The target was a PaaI family thioesterase from bacteria.

Target sequence: MSDELLREITSRLPNESNIDIPPRVFVDMEGEYIEYIEGKSLTARFPVKERYQNPLRAMQGGMIVAAMDNTFGPLSYMVAPPSVTTHIDATYIRPVTARDRFIDVTATVVEITKNMLHMRAEVRNPKGELVAISQLINYFVKPS

Starting binder: SRQRQFVKMAEAMTRNLLKYYGGTEPGEILEEYVKLIANSPDYLEIFNDFYGYVFRLFLELFLQ

The predicted pose of the binder on its target:
């Protein structure tokens, strides 16, 4: 039962082709990798899209979380064995509007333990002002 | 350069997955992707395909 959703997703992937499920959100958001510091951090840039705005013309907080998650994901694959996210939070500090044009997400490794990967993120506007912060916890898929 | 950044990212992801897929066809495909990213002007499109493949291999490990 718990695997039915995952089987449905997997059944849509042809065996010989690469279907790009997490990159589809990254591609839709027009994300761009700016900098990878080996073993430590990844910075990705996301344009502010008018369609992501809430009724007050600010970027919807859930879309800011999507940007962060799409930065945490690739960093986790670069710094550690495969893992799944079990916790992500967000604290919103400053609104993001169309005038900002883009946000930069910097995800950073905090700690790698036997069973867990701990990361944090900071989101900044083009002026360098902090927009949001996050902590994330991943559990390793097959701890030895 | 940006291309070197993408090569470093692909190398890091590959190293972590080769612990599970080394000596297998998926492992060989990962290594070929790294070479393509390093040597192609279309490295952004190739990296997107590579990352999708990485995620697929991750899902296969998760479902075992």
């Amino acid at each position: 039962m718990s695997d039915e959703l995952l089987r449905e997703i997997t059944s849509r992937l042809p065996n010989e082709s690469n279907i790009d499920i997490p990159p589809r959100v990254f591609v839709d958001m027009e994300g761009e990798y700016i900098e990878y510091i080996e073993g430590k951090s990844l910075t990705a840039r996301f344009p502010v899209k008018e369609r992501y705005q809430n009724p007050l013309r600010a970027m919807q907080g859930g879309m800011i979380v999507a940007a962060m998650d799409n930065t945490f994901g690739p960093l986790s694959y670069m710094v550690a064995p495969p893992s799944v996210t079990t916790h992500i939070d967000a604290t919103y500090i400053r609104p993001v509007t169309a005038r900002d044009r883009f946000i930069d997400v910097t995800a950073t490794v905090v700690e790698i333990t036997k069973n867990m990967l701990h990361m944090r993120a900071e989101v900044r506007n083009p002026k360098g002002e902090l927009v949001a912060i996050s902590q994330l916890i991943n559990y390793f898929v097959k701890p030895s | 350069s940006r291309q070197r950044q993408f090569v470093k990212m692909a190398e890091a992801m590959t190293r972590n997955l080769l612990k599970y897929y080394g000596g297998t066809e998926p492992g060989e495909i990962l290594e070929e992707y790294v070479k393509l990213i390093a040597n192609s002007p279309d490295y952004l499109e190739i990296f997107n395909d590579f990352y999708g493949y990485v995620f697929r291999l991750f899902l296969e490990l998760f479902l075992q």

All structures and binding effects described here were predicted by computation, and none was measured.

## Step 1: position 56

The first edit put serine in place of Arg56, a residue of the binder's third helix that only grazed the target's Pro14. Predicted binding was essentially unchanged, and the starting design remained the current lead. Serine just reached the target's Ile19, apparently trading one marginal contact for another.

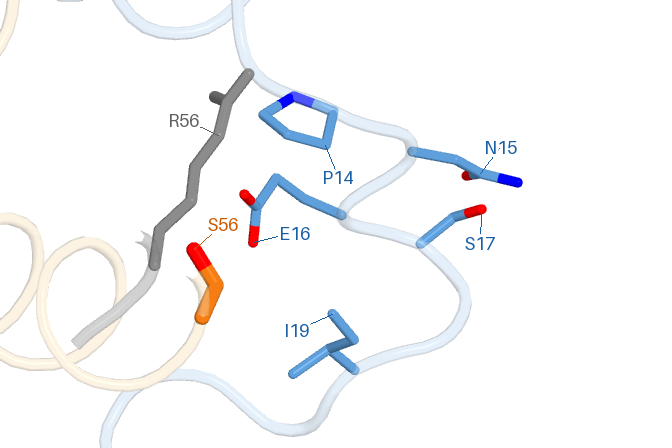
Serine (orange) in place of Arg56 (gray), with target residues including Pro14 and Ile19 in blue. Here and below, any dashes link polar atoms that lie close in one sampled model; some don't hold up in repeat predictions, and the text doesn't count them.

## Step 2: position 6

In the binder's first helix, tyrosine was tried in place of Phe6, whose ring lay against the target's Tyr33. The edit was expected to enhance affinity greatly, and this variant became the current lead.

Tyrosine preserved the packing and added a hydrogen bond to the backbone of target Tyr33. The binder's Arg2, Gln5 and Lys8 also gained contacts along the same target strand, at Ile34, Glu35 and Tyr36. The hydroxyl probably satisfied an exposed backbone group and helped seat the helix along the strand.

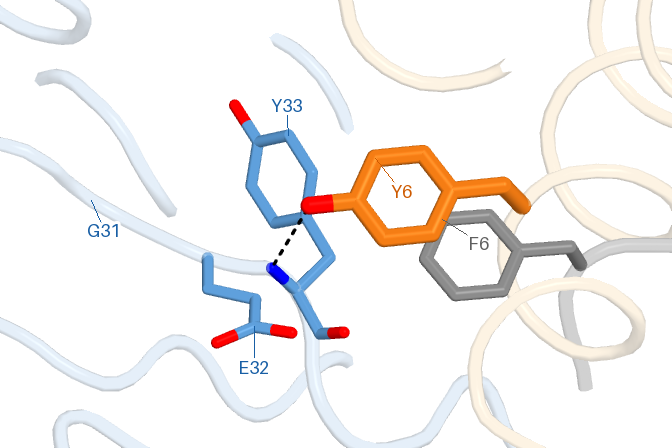
Tyrosine in place of Phe6, beside target Gly31, Glu32 and Tyr33.

## Step 3: position 58

Arginine went in place of Phe58, which rested on the target's Tyr77 and Pro82 from the third helix. By the model, the variant was more likely to bind, and it took over as the current lead.

Arginine kept both contacts and formed hydrogen bonds to the backbone of target Ala80 and Pro81. Its hydrocarbon stem seems to have stood in for the ring, while its guanidinium group supplied donors for the loop's carbonyls.

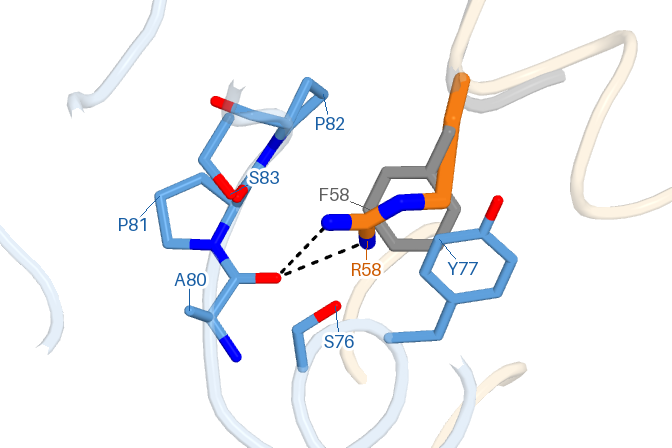
Arginine in place of Phe58, with target Tyr77, Ala80, Pro81 and Pro82.

## Step 4: position 52

Serine in place of Gly52 added a side chain where the third helix brushed target Ile21. Expected affinity stayed about level, so glycine was retained. Serine skimmed the target loop from Asp20 to Pro23, perhaps too lightly to matter, and the binder's Arg58 lost its packing against target Pro82.

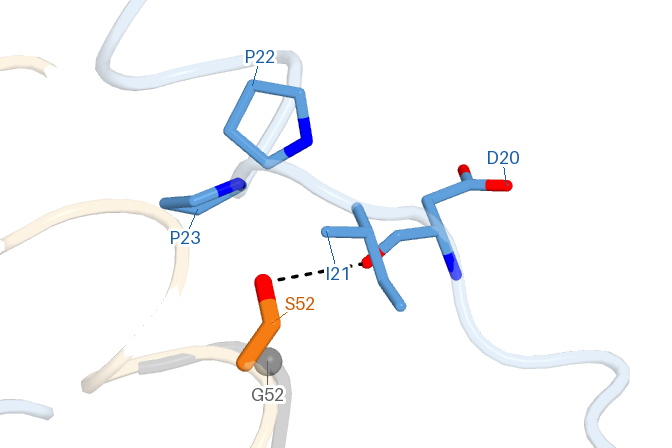
Serine in place of Gly52, near target residues Asp20 to Pro23.

## Step 5: position 49

Asparagine was put in place of Asp49, a third-helix residue without a consistent target partner. The variant was about as likely to bind, by the model, and was set aside. Asparagine found no partner either, suggesting that this charge mattered little.

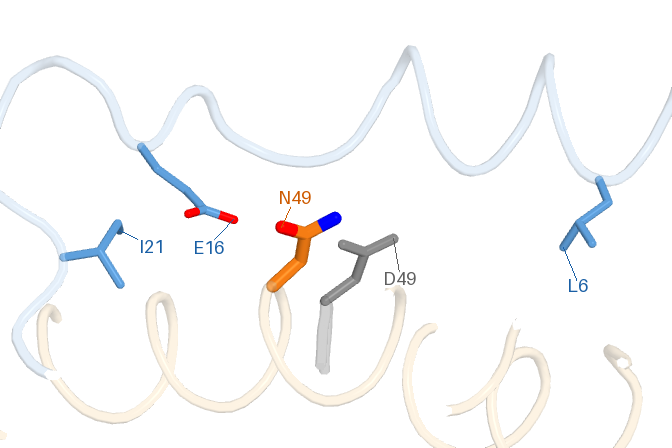
Asparagine in place of Asp49, with target Leu6, Glu16 and Ile21.

## Step 6: position 56

Lysine in place of Arg56 conserved the charge of a residue that, in the current lead, lightly touched target Ser17. Predicted binding held steady, and arginine stayed. Lysine lay against target Pro14 and Glu16, but such contacts between a flexible side chain and a loop may be worth little.

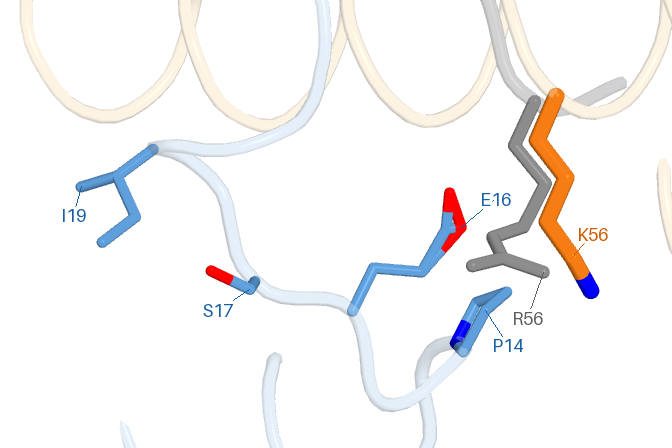
Lysine in place of Arg56, near target Pro14, Glu16 and Ser17.

## Step 7: position 62

Near the end of the third helix, isoleucine went in place of Phe62, which contacted target Val84 and Val141. No appreciable change in affinity was expected, and the edit was dropped. Isoleucine met target Pro82 and Val141, while the binder's Tyr20 also reached Pro82. An aromatic ring appeared dispensable here.

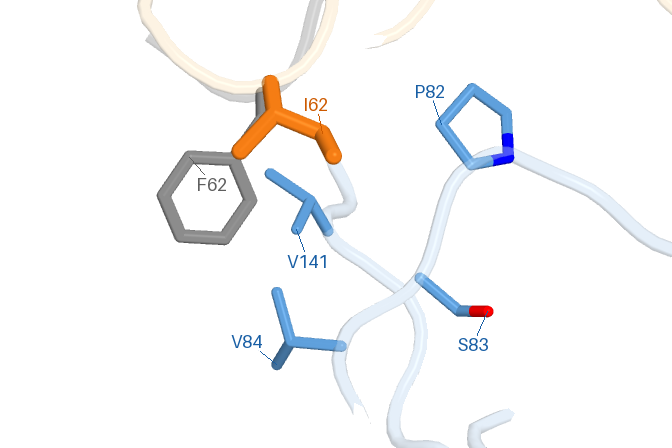
Isoleucine in place of Phe62, among target Pro82, Val84 and Val141.

## Step 8: position 55

Glycine in place of Phe55 removed a third-helix side chain that leaned on target Ile19 and Tyr77. Predicted binding was much the same, and the current lead stood. Glycine scarcely reached Tyr77, but the binder's Asn48 gained contact with target Pro23, possibly offsetting the lost packing.

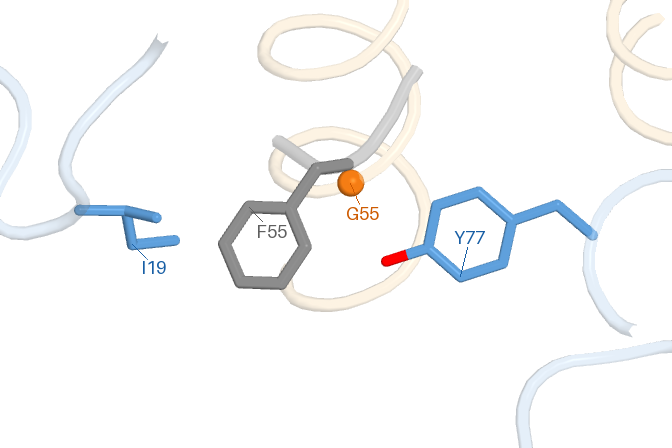
Glycine in place of Phe55, with target Ile19 and Tyr77.

## Step 9: position 12

Valine was tried in place of Ala12, which sat in the first helix against target Tyr36 and Met78. The model made this variant far less likely to bind, and alanine was kept.

Valine held on to Met78 alone. The binder's Arg15 lost its salt bridge to target Glu38, and its Lys8 paired with that glutamate while giving up a hydrogen bond to the Tyr36 backbone. A branched side chain probably crowded a close approach between helix and target, disturbing the neighbouring contacts.

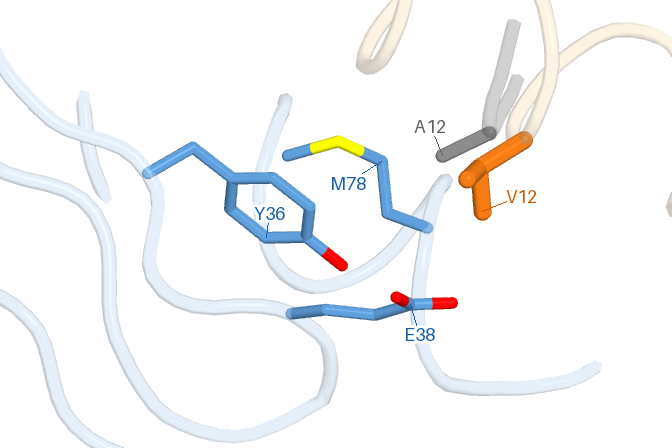
Valine in place of Ala12, beside target Tyr36, Glu38 and Met78.

## Step 10: position 33

Phenylalanine in place of the binder's own Tyr33 removed a hydroxyl from a second-helix residue with no lasting target contact. Modelled affinity hardly moved, and the edit was not retained. The ring met target Ile9 and the binder's Glu25 formed a salt bridge with target Arg12, but the contacts did not explain why these gains brought no benefit.

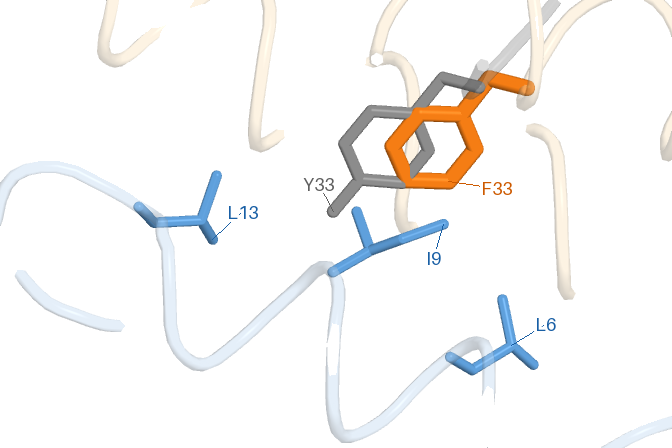
Phenylalanine in place of binder Tyr33, near target Leu6, Ile9 and Leu13.

## Step 11: position 6

Threonine went in place of Tyr6, which both packed against target Tyr33 and hydrogen-bonded to its backbone. Predicted binding was reduced, so tyrosine remained. Threonine made no stable target contact, and the binder's Gln5 slipped away from target Ile34. Taken with the phenylalanine result, this suggested that a hydroxyl helped only on a side chain long enough to deliver it to the strand.

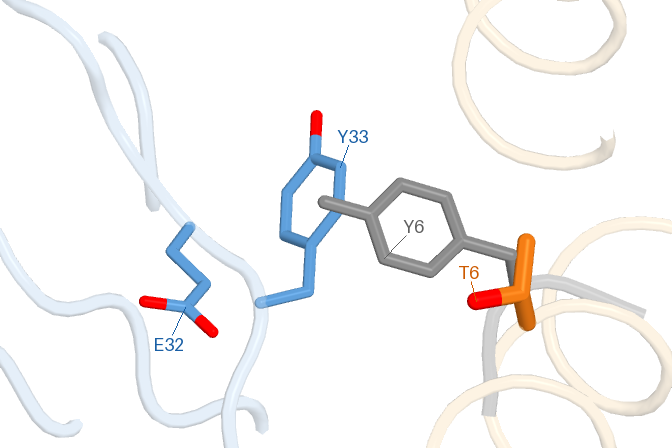
Threonine in place of Tyr6, with target Glu32 and Tyr33.

## Step 12: position 56

Serine in place of Arg56 was tested again, now alongside the binder's Tyr6 and Arg58, with the arginine grazing target Ser17. The edit was expected to leave affinity about the same and was not adopted. Serine had no regular partner, and the binder's Phe55 lost its packing on target Tyr77; neither contact seemed important.

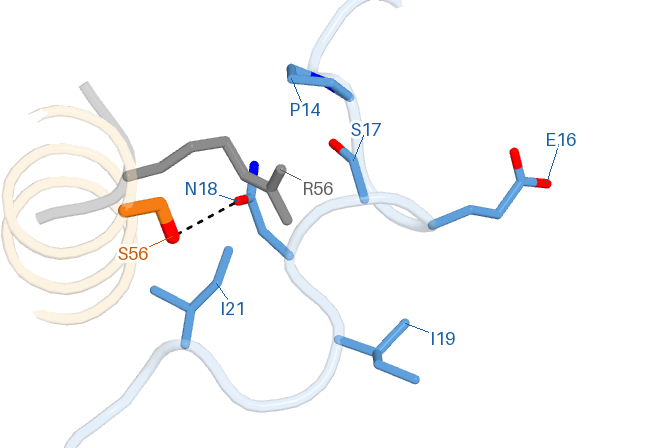
Serine in place of Arg56, near target Pro14, Ser17 and Ile19.

## Step 13: position 62

Methionine was put in place of Phe62, the ring lying on target Val84 and Val141. Predicted binding improved, making this variant the current lead.

Methionine spread across target Pro82, Ser83 and Val141, and the binder's Asn48 reached target Pro23. A flexible, unbranched chain may have followed this surface more closely than either the rigid ring or the branched isoleucine.

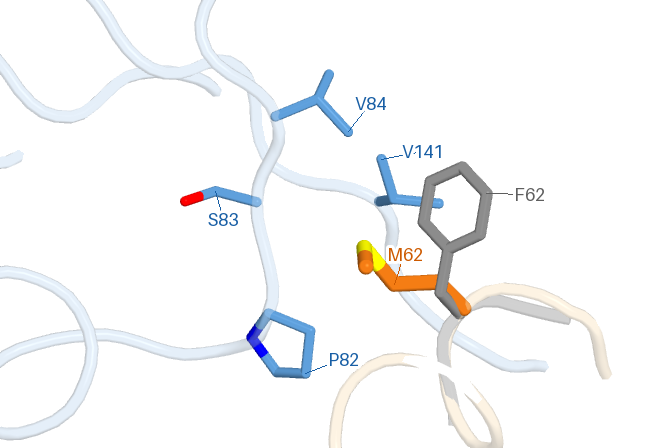
Methionine in place of Phe62, among target Pro82, Ser83, Val84 and Val141.

## Step 14: position 56

In the current lead, Arg56 made glancing contacts with target Leu13, Pro14, Ser17 and Ile21, and serine was once more put in its place. The result was about equally likely to bind, by the model, and arginine stayed. Serine settled against Pro14 while the binder's Asn48 left target Pro23, plausibly an even exchange.

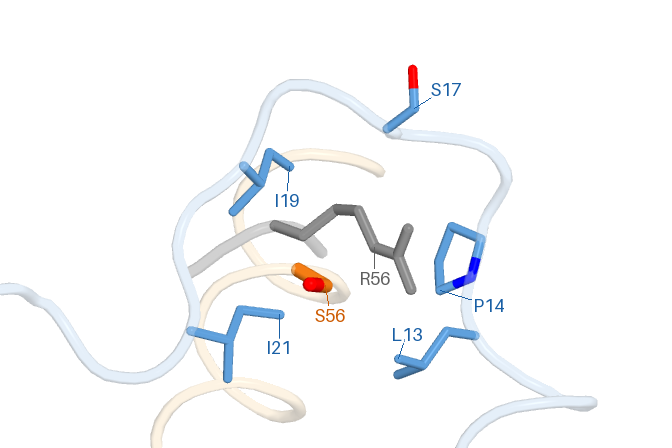
Serine in place of Arg56, with target Leu13, Pro14, Ser17 and Ile21.

## Step 15: position 9

Phenylalanine went in place of Met9, which reached from the first helix into a cluster of target Tyr33, Tyr36, Leu42 and Met78. The edit was expected to reduce affinity sharply and was discarded.

The ring touched the same residues and also target Glu35. However, the binder's Gln5 lost contact with that glutamate, and its Asn16 lost a hydrogen bond to the backbone of target Tyr77. The pocket probably could not take a broad, rigid ring without displacing the helix.

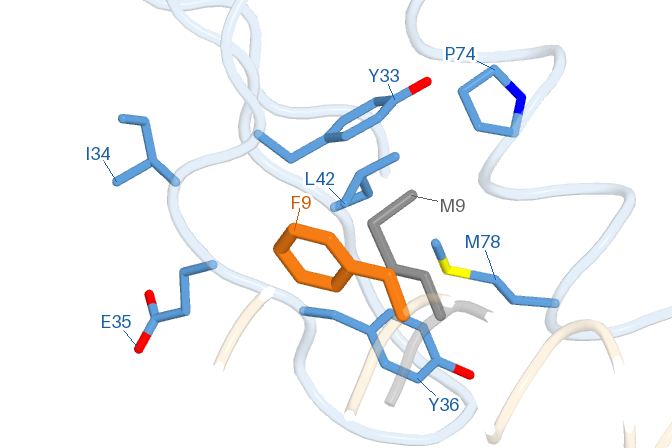
Phenylalanine in place of Met9, among target Tyr33, Tyr36, Leu42 and Met78.

## Step 16: position 55

Alanine was tried in place of Phe55, which now rested on target Tyr77. The variant was more likely to bind, by the model, and became the current lead.

Alanine maintained that contact, and the binder's Arg56 gained a salt bridge with target Asp20. Removing the ring may have let the target loop approach. Glycine, tried in an earlier background, also made room, but lacked the methyl group that packs and favors a helix.

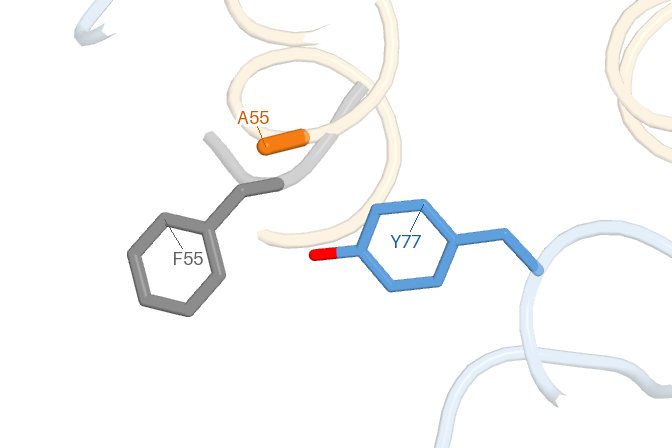
Alanine in place of Phe55, beside target Tyr77.

## Step 17: position 63

At the tip of the third helix, arginine went in place of Leu63, which touched target Asn15. Predicted binding was effectively unchanged, and leucine was retained. Arginine packed against target Ser11 and Asn15 and hydrogen-bonded to the backbone of Thr10, Ser11 and Leu13. The cost of ordering and desolvating it may have cancelled these gains.

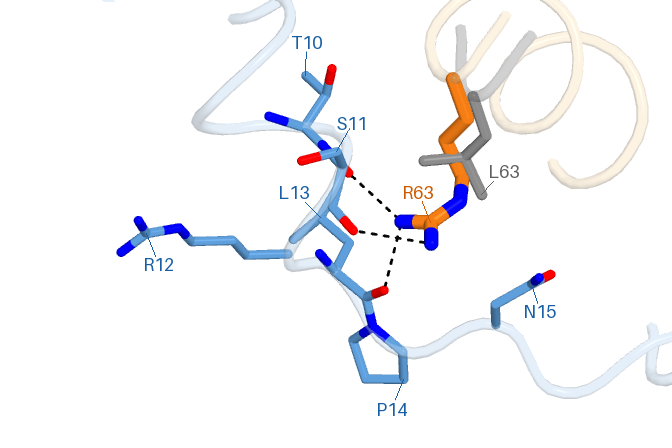
Arginine in place of Leu63, along target residues Thr10 to Asn15.

## Step 18: position 58

Serine was put in place of Arg58, which lay on target Tyr77 and Pro82 and bonded to the backbone of Ala80 and Pro81. Expected affinity fell, and the current lead stood. Serine preserved the packing contacts but not the hydrogen bonds, supporting the inference that reaching the backbone gave arginine its advantage over phenylalanine too.

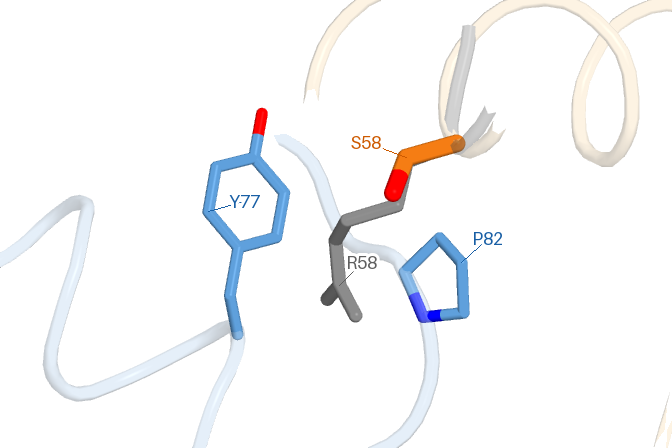
Serine in place of Arg58, with the old binder overlaid on the new pose beside target Tyr77 and Pro82.

## Step 19: position 35

Glutamate in place of Lys35 reversed a charge on the binder's second helix, at a site with no persistent target contact. Predicted binding stayed about the same, and the edit was left out. Glutamate likewise engaged nothing, presumably lying too far from the target to matter.

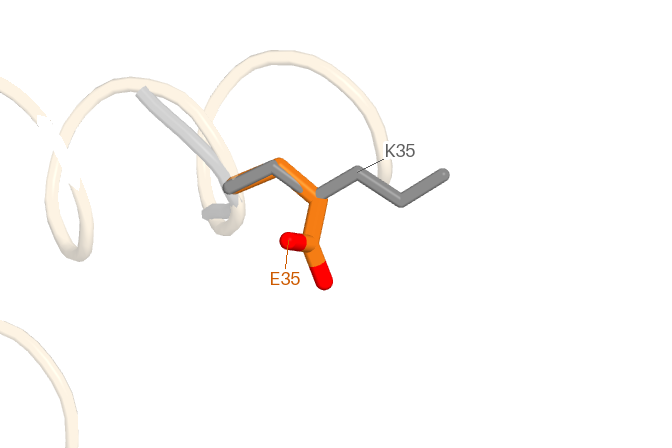
Glutamate in place of Lys35, with no target residue near enough to show.

## What the predictions favored

The best design carried tyrosine in place of Phe6, alanine in place of Phe55, arginine in place of Phe58 and methionine in place of Phe62. By the model, it was far more likely to bind than the starting design, and its interface was predicted with confidence.

Best design: SRQRQYVKMAEAMTRNLLKYYGGTEPGEILEEYVKLIANSPDYLEIFNDFYGYVARLRLELMLQ

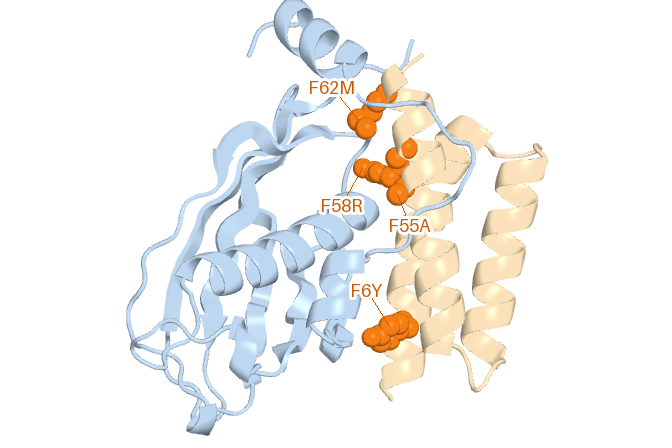
The final complex, with the target pale blue, the binder pale orange and side chains differing from the start as orange spheres.

In the modelled complex, the binder's Met9, Ala12, Met13, Phe47, Tyr51 and Val54 covered a hydrophobic surface around target Tyr33, Tyr36, Pro74, Tyr77 and Met78. The binder's Arg2 and Arg15 added salt bridges, and its Gln5, Lys8 and Asn16 bonded to target backbone. Of these positions, only 9 and 12 were varied.

The predictions favored side chains that both packed and reached target backbone: tyrosine at binder position 6 and arginine at 58. They also preferred flexible methionine at 9 and 62, and small alanine at 12 and 55. Edits at 33, 35, 49, 52, 56 and 63 made little difference, although Arg56 was varied only before its salt bridge appeared. The changes to avoid, by the model, were a ring at 9, branching at 12, and short polar side chains at 6 or 58.